# Editing a minibinder against an RNA-binding protein

The target was an RNA-binding protein, or possibly one domain of it: MMRSVSSRASRTFLVMPNLDFTLTGEYVELHNLLKITGLADSGGTAKLIVASGAVKVDGAVELRKTCKIRAGQVVLLGDTRIAVREA

The starting minibinder had 77 residues: QELSREEEREKLIRELIEFLINFLLFLSRVREIRLAKALGIEIEGDELDEEEAEKVLKYMKNKFKKIIKKIILFFNQ

Computed backbone of the complex, before any changes:
Amino acid sequence: MMRSVSSRASRTFLVMPNLDFTLTGEYVELHNLLKITGLADSGGTAKLIVASGAVKVDGAVELRKTCKIRAGQVVLLGDTRIAVREA
Amino acid sequence: QELSREEEREKLIRELIEFLINFLLFLSRVREIRLAKALGIEIEGDELDEEEAEKVLKYMKNKFKKIIKKIILFFNQ
Repeated sequence: MMRSVSSRASRTFLVMPNLDFTLTGEYVELHNLLKITGLADSGGTAKLIVASGAVKVDGAVELRKTCKIRAGQVVLLGDTRIAVREA
Repeated sequence: QELSREEEREKLIRELIEFLINFLLFLSRVREIRLAKALGIEIEGDELDEEEAEKVLKYMKNKFKKIIKKIILFFNQ
């Protein structure tokens, strides 16, 4: 969690980071996935991001903030790719 | 890490086009929800009430301003 002040913030431009997210249960809701992985700084921002059409799940735009994401699915936001895996 | 000027131009244009498409999808969703409420029809998926729709609209307007600013800066160099 980015609570501390960073004295030298480096932004990675045009990088397509691949993140792996390991479920702790059967699924995670999309807005929570964005918050947990740090792609959104708050739950409110995560919901706005999803509702704005910026997120794709398995290649298709997903507008439902509470969409259940399960193992084997891939979430794309901008250039960041999240592969969701079972425990 | 660094893009050529041509690649940067293409990325900016793609970002603008994707924003416009996403904005049209958002407006279509809002219209769909409003129409369904007027007809008494239930809608699949999350509800997006008027207050939430305004918050999303404001968020998207700010995103648009940032995209336009990048484009203006690109063509002024």

All structures and outcomes here were computed rather than measured, with each effect inferred by comparing predicted interfaces.

## The binder's second helix

The first mutant combined p.Leu3Met, p.Lys55Arg, p.Met60Glu and p.Lys63Phe, and was predicted to bind far less tightly than its parent, the best design so far. Binder Met60 had rested against target Ser52, while the two lysines grazed target Leu48 and Ala54, and binder Leu3 had no steady partner. The mutant could not be placed reliably on the target. Putting a charge where methionine had packed may have hurt, but no edit was isolated.

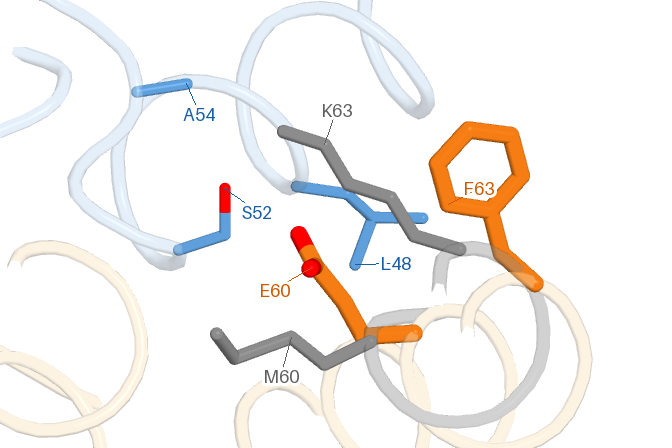
Edits p.Met60Glu and p.Lys63Phe overlaid on the parent's pose, with old side chains gray, new ones orange, and target Leu48, Ser52 and Ala54 blue. Here and below, any dashes link polar atoms that lie close in one sampled model; a bond that most other predictions lack is treated as absent in the text.

Together, p.Leu25Tyr, p.Val56Thr and p.Met60Arg were expected to be very detrimental to binding. Binder Leu25, on the first helix, had met target Val61. On the second, Val56 had nestled against target Leu48, Ala51 and Ser52, sharing that serine with binder Met60. Each edit made a hydrophobic contact residue more polar, which may explain why no convincing complex emerged.

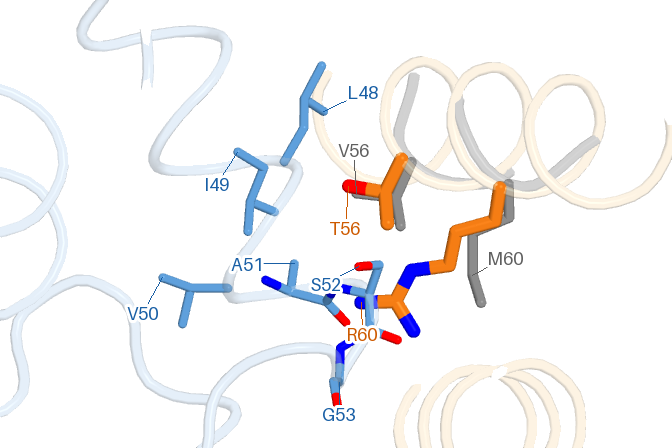
Edits p.Val56Thr and p.Met60Arg on the parent's pose, beside target Leu48 through Gly53.

Bearing p.Gly45Lys, p.Met60Phe and p.Lys70Phe, the binder was predicted to bind much less strongly. Its loop residue Gly45 had only brushed target Arg64, and its Lys70 had made no lasting contact. Phenylalanine kept position 60 hydrophobic, but a rigid ring might fit against target Ser52 less easily than flexible methionine. Losing glycine could also have constrained the loop, and the uncertain pose left both explanations open.

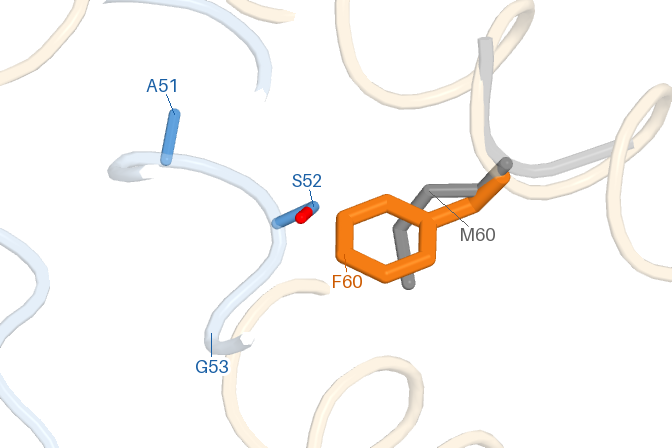
Edit p.Met60Phe on the parent's pose, with target Ala51, Ser52 and Gly53.

The mutant with p.Glu52Pro, p.Lys55Glu, p.Met60Glu and p.Lys63Asn was modelled as binding far less tightly. Of the replaced binder residues, only Met60 had packed against the target, while the others skimmed its surface. Proline might have disturbed the second helix, and the new glutamates may have been poor partners for target Leu48 and Ser52.

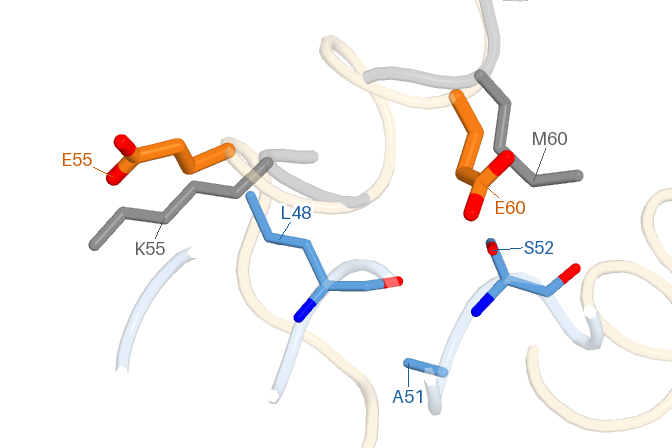
Edits p.Lys55Glu and p.Met60Glu on the parent's pose, near target Leu48, Ala51 and Ser52.

The combination of p.Arg9Lys, p.Lys55Thr and p.Val56Leu was predicted to harm binding severely. Binder Arg9 had no regular partner, whereas Lys55 and Val56 both lay by target Leu48. Leucine is longer than valine and might have crowded the target helix, though the edit at position 55 could equally have been responsible.

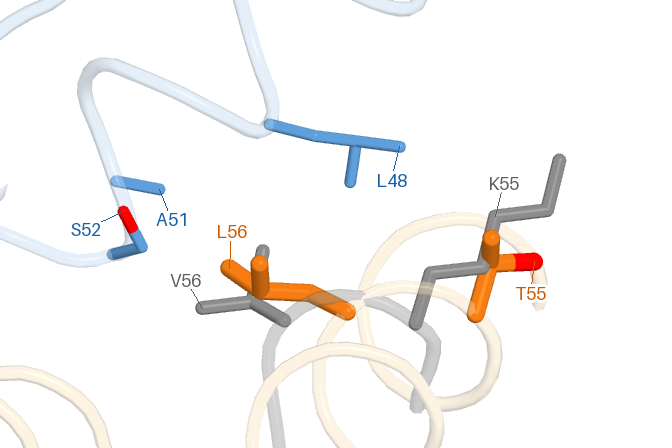
Edits p.Val56Leu and p.Lys55Thr beside target Leu48, Ala51 and Ser52.

With p.Lys55Tyr alone, the binder was expected to bind much less strongly. Its lysine had made only glancing contact with target Leu48, yet exchanging that flexible, positive side chain for an aromatic ring left no dependable pose. The contacts did not explain so large a loss. The result also cautioned against blaming other positions in the earlier mutants that had replaced Lys55.

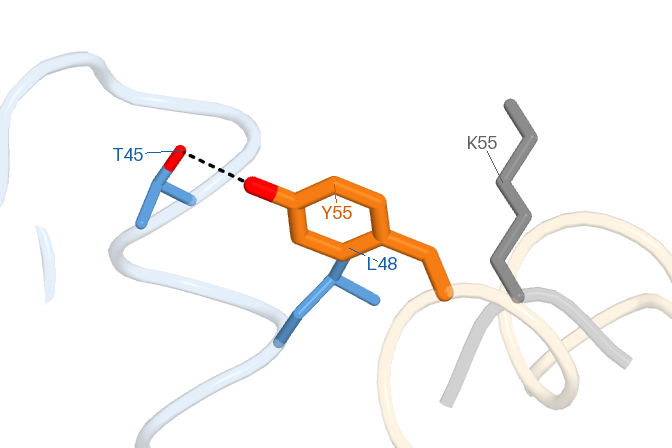
Edit p.Lys55Tyr with target Thr45 and Leu48.

## The first helix and the connecting loop

The p.Phe26His mutant was predicted to bind less tightly than the parent. Phe26, on the binder's first helix, had just reached target Ala51, and with histidine the placement became uncertain. The more polar ring may have supported the binder's own packing less well, since the light target contact explained little.

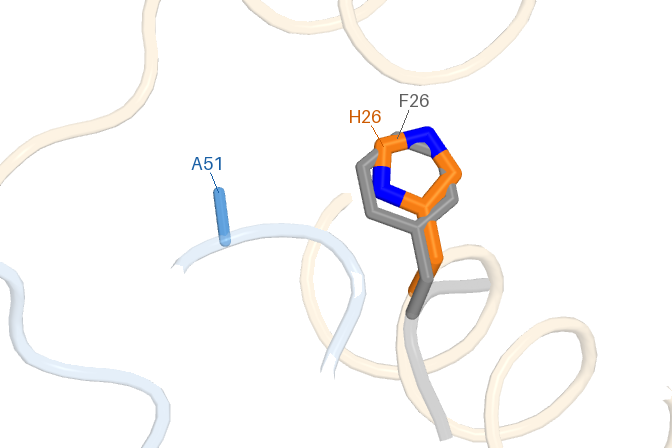
Edit p.Phe26His next to target Ala51.

The loop edit p.Asp46Asn was computed to be detrimental to binding. Binder Asp46 had packed against target Arg64 and Thr66, hydrogen-bonded to the backbone of Lys65 and Thr66 and to the Thr66 side chain, and formed a salt bridge with Lys65. Asparagine is similar in size, but it lacks the charge and replaces an acceptor oxygen with a donor group. That plausibly disrupted the network, and the mutant had no well-defined pose.

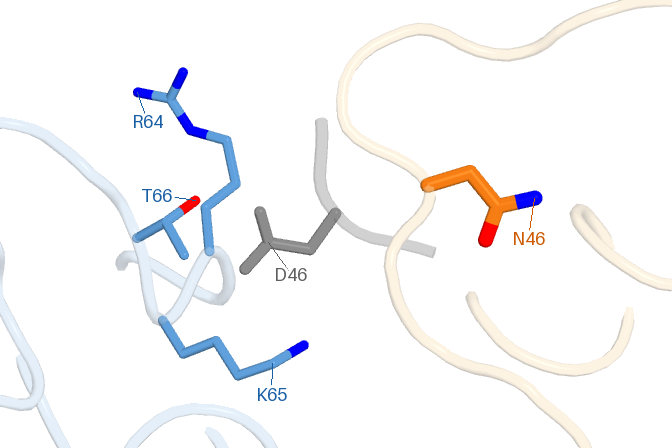
Edit p.Asp46Asn on the parent's pose, with target Arg64, Lys65 and Thr66.

Bearing p.Asp46Glu, the binder was predicted to bind more strongly, and it became the new parent. Glutamate kept the charge on a longer side chain, yet made no steady target contact. Instead the pose shifted: binder Arg29 gained a hydrogen bond to the backbone of target Ala51, while binder Asn22 stopped packing against target Gly53. The benefit seemed to come from this rearrangement as a whole.

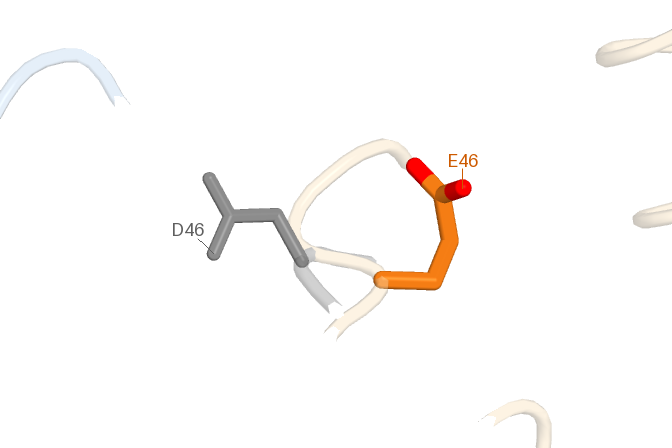
Edit p.Asp46Glu, with the old binder laid onto the new pose and no target residue near enough to draw.

## Contacts across both helices and the loop

The mutant carrying p.Glu7Asp, p.Arg29Gln, p.Glu47Asp and p.Tyr59Ile was modelled as binding far less tightly than the Glu46 parent. Binder Arg29 had leaned on target Leu63 besides bonding to Ala51. Binder Glu47 had packed against target Arg64 and paired with Lys65, binder Tyr59 had covered target Leu48 and Ile49, and binder Glu7 had no stable contact. Shrinking side chains across these patches may have removed too much support at once.

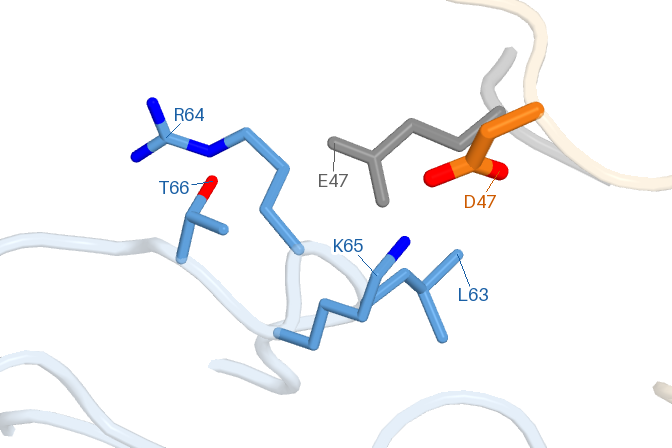
Edit p.Glu47Asp on the parent's pose, beside target Leu63 through Thr66.

As a group, p.Glu8Ile, p.Leu24Pro, p.Leu48Glu and p.Ala53Asp were expected to damage binding greatly. None of these binder positions had consistently touched the target, so lost contacts offered no explanation. A proline within the first helix, or new charges at formerly nonpolar sites, might have unsettled the binder's own fold.

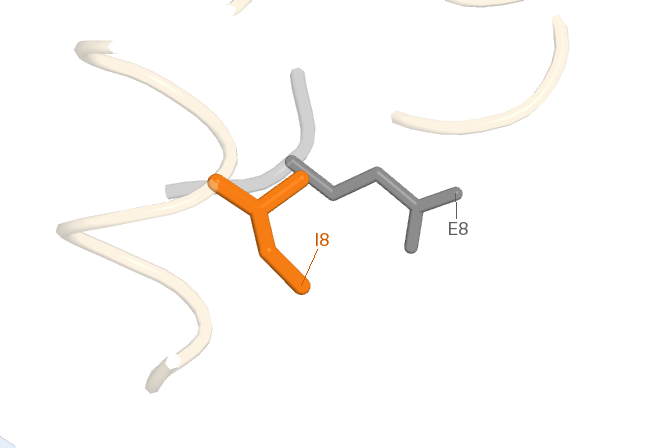
Edit p.Glu8Ile, with no target residue close enough to show.

With p.Glu7Val, p.Arg29Lys, p.Lys55Arg and p.Val56Ser, the binder was predicted to bind much less strongly. Serine offered less nonpolar surface than valine for target Leu48 and Ala51, and lysine might not have reproduced binder Arg29's bond to the target backbone. The sensitive Lys55 changed too. Without a trustworthy pose or separate edits, the loss could not be apportioned.

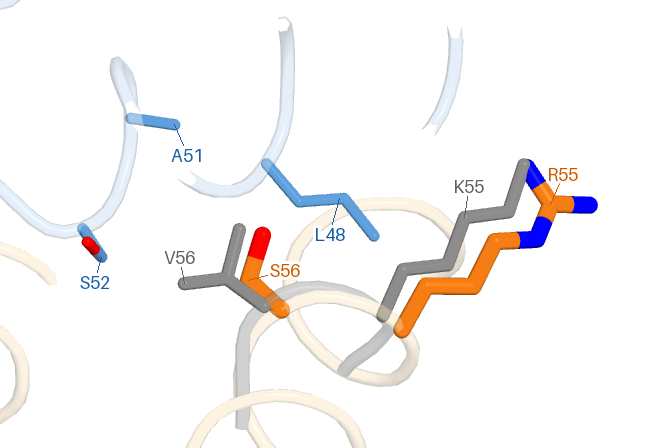
Edits p.Val56Ser and p.Lys55Arg on the parent's pose, near target Leu48, Ala51 and Ser52.

The p.Lys11Arg mutant was computed to bind about as tightly as the parent and was not kept. Lys11, on the binder's first helix, had formed a salt bridge with target Asp79. Arginine retained the positive charge but only grazed target Val15 and Asp79, suggesting that the bridge was not decisive in this pose.

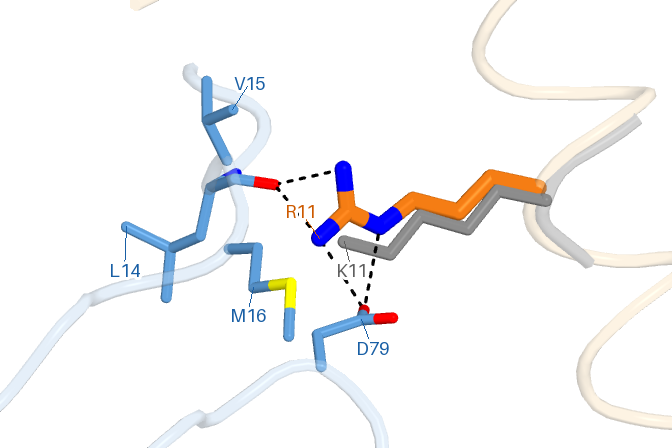
Edit p.Lys11Arg, with the old binder laid onto the new pose, near target Leu14, Val15, Met16 and Asp79.

Combining p.Asn22Gln, p.Glu46Asp, p.Glu47Asp and p.Tyr59Phe was predicted to benefit binding, and all four edits were carried forward. The pose shifted again. The binder's restored Asp46 recovered its network with target Arg64, Lys65 and Thr66, while its Asp47 made a backbone hydrogen bond to Lys65 in place of the glutamate's packing and salt bridge. Binder Gln22 packed against target Gly53 and Ala54, which the shorter asparagine had only skimmed. Binder Phe59 kept a ring on target Leu48 and Ile49 and also reached Ser52, so tyrosine's hydroxyl appeared dispensable.

Elsewhere, binder Leu25 regained target Val61, while binder Lys11 lost its salt bridge and Arg29 its hydrogen bond. No single edit could take the credit.

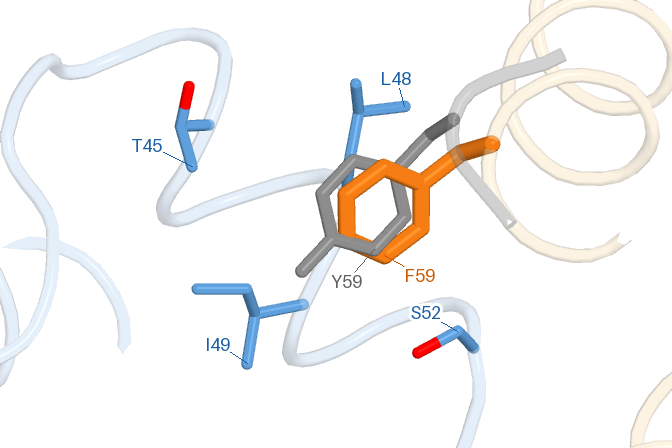
Edit p.Tyr59Phe with target Thr45, Leu48, Ile49 and Ser52.

## Around target Val61 and Leu63

Bearing p.Arg29Pro, the binder was expected to bind far less strongly than its new parent. Its Arg29 had still been lying against target Leu63, and the mutant had no reliable placement. Proline lacks both arginine's reach and the backbone hydrogen that helps hold a helix together, so it may have removed the contact and distorted the first helix.

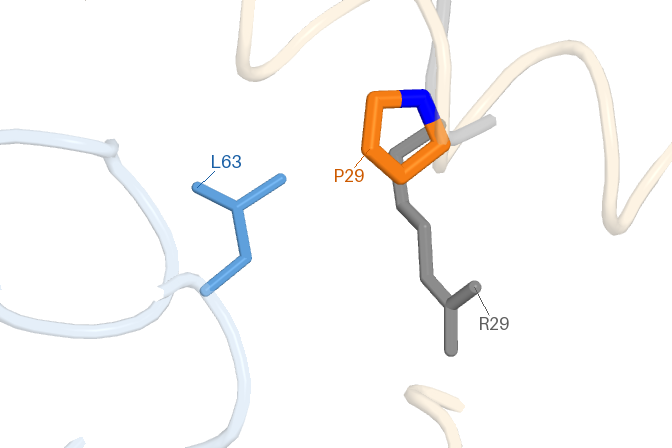
Edit p.Arg29Pro on the parent's pose, next to target Leu63.

The mutant with p.Leu25Phe, p.Arg29Ile and p.Asp46Glu was predicted to bind much less tightly. These edits altered the binder's partners for target Val61, Leu63 and the stretch from Arg64 to Thr66, respectively. A bulky ring and a branched isoleucine may have fitted this target loop poorly. Glutamate at binder position 46 had helped earlier, but in a pose involving an Arg29 hydrogen bond that isoleucine's side chain could not supply.

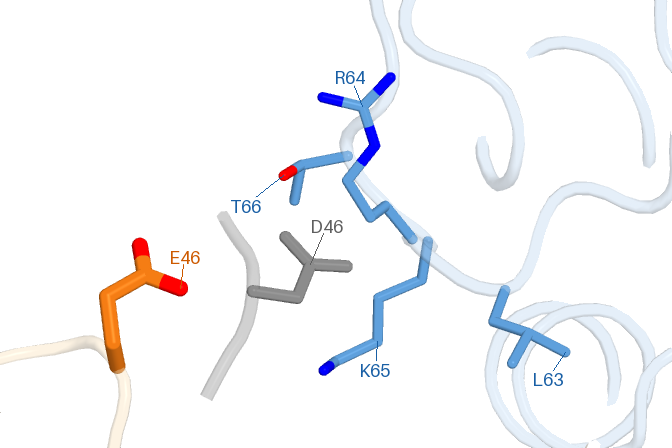
Edit p.Asp46Glu on the parent's pose, with target Leu63 through Thr66.

## The binder's amino-terminal end

Together, p.Glu8Val, p.Lys11Arg and p.Leu20Pro were modelled as beneficial to binding, and this mutant became the parent. None of these first-helix positions had held a steady contact in the preceding design. Now binder Val8 packed against target Phe13, a natural partner for a nonpolar side chain, and binder Arg11 lay against target Asp79 and formed a salt bridge with it. Binder Leu3 also gained target Val15, and binder Arg14 paired with Asp79.

Pro20 made no lasting target contact, though it might have adjusted the helix's shape. Since p.Lys11Arg alone had been neutral in an earlier parent, any contribution from it probably depended on context.

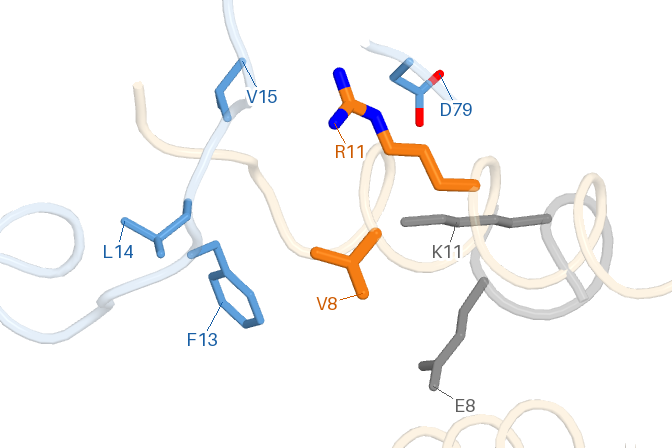
Edits p.Lys11Arg and p.Glu8Val with target Phe13, Leu14, Val15 and Asp79.

With p.Glu2Lys, p.Leu25Ile and p.Phe59Val, the binder was predicted to bind far less strongly. Its Glu2 had lightly touched target Arg8, where lysine would bring like charges together. Isoleucine changed the shape presented to target Val61, and valine removed the ring covering target Leu48, Ile49 and Ser52. Any of these could have contributed to the loss of a clear pose.

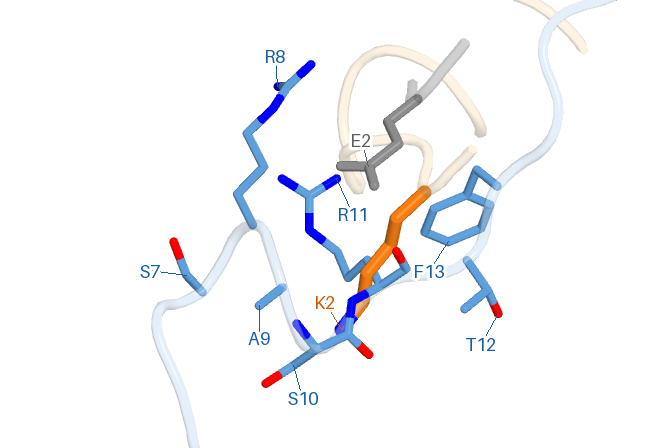
Edit p.Glu2Lys on the parent's pose, beside target Ser7 through Phe13.

## The whole interface

The best design carried p.Glu8Val, p.Lys11Arg, p.Leu20Pro, p.Asn22Gln, p.Glu47Asp and p.Tyr59Phe, with position 46 back at aspartate. It had a confidently modelled interface and was predicted to bind far better than the starting design.

Its sequence was: QELSREEVRERLIRELIEFPIQFLLFLSRVREIRLAKALGIEIEGDDLDEEEAEKVLKFMKNKFKKIIKKIILFFNQ

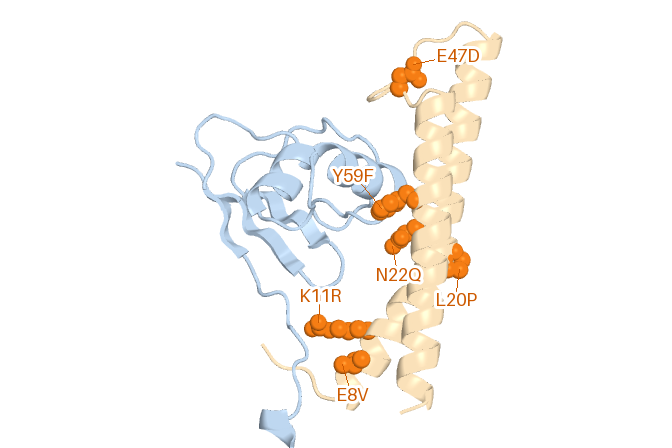
The final complex, with the target pale blue, the binder pale orange and side chains that differ from the start shown as orange spheres.

The predictions favored nonpolar side chains against the target helix from Leu48 to Ser52: a compact valine at binder position 56, an aromatic ring at 59 and methionine at 60. Along the adjoining target loop, they favored binder Gln22 against Gly53 and Ala54, binder Leu25 against Val61, and the long binder Arg29 against Leu63.

At binder position 46 they favored an acid. Aspartate hydrogen-bonded to target Lys65 and Thr66, whereas glutamate helped in only one setting, with a shifted pose. In the final complex, binder Glu52 supplied the salt bridge to target Lys65. Near the binder's amino terminus, the favored arrangement put Gln1 and the hydrophobic Leu3 and Val8 on the patch formed by target Phe13 and Val15, with the binder's positive Arg11 and Arg14 facing target Asp79.

The clearest things to avoid were the edits predicted to weaken binding on their own: p.Lys55Tyr and p.Arg29Pro greatly, and p.Phe26His and p.Asp46Asn more moderately. Every mutant that replaced binder Leu25, Val56 or Met60, or removed the ring at 59, also fared far worse, although always alongside other edits. The predictions thus favored preserving those packing residues, along with Lys55 and Phe26 despite their light contacts.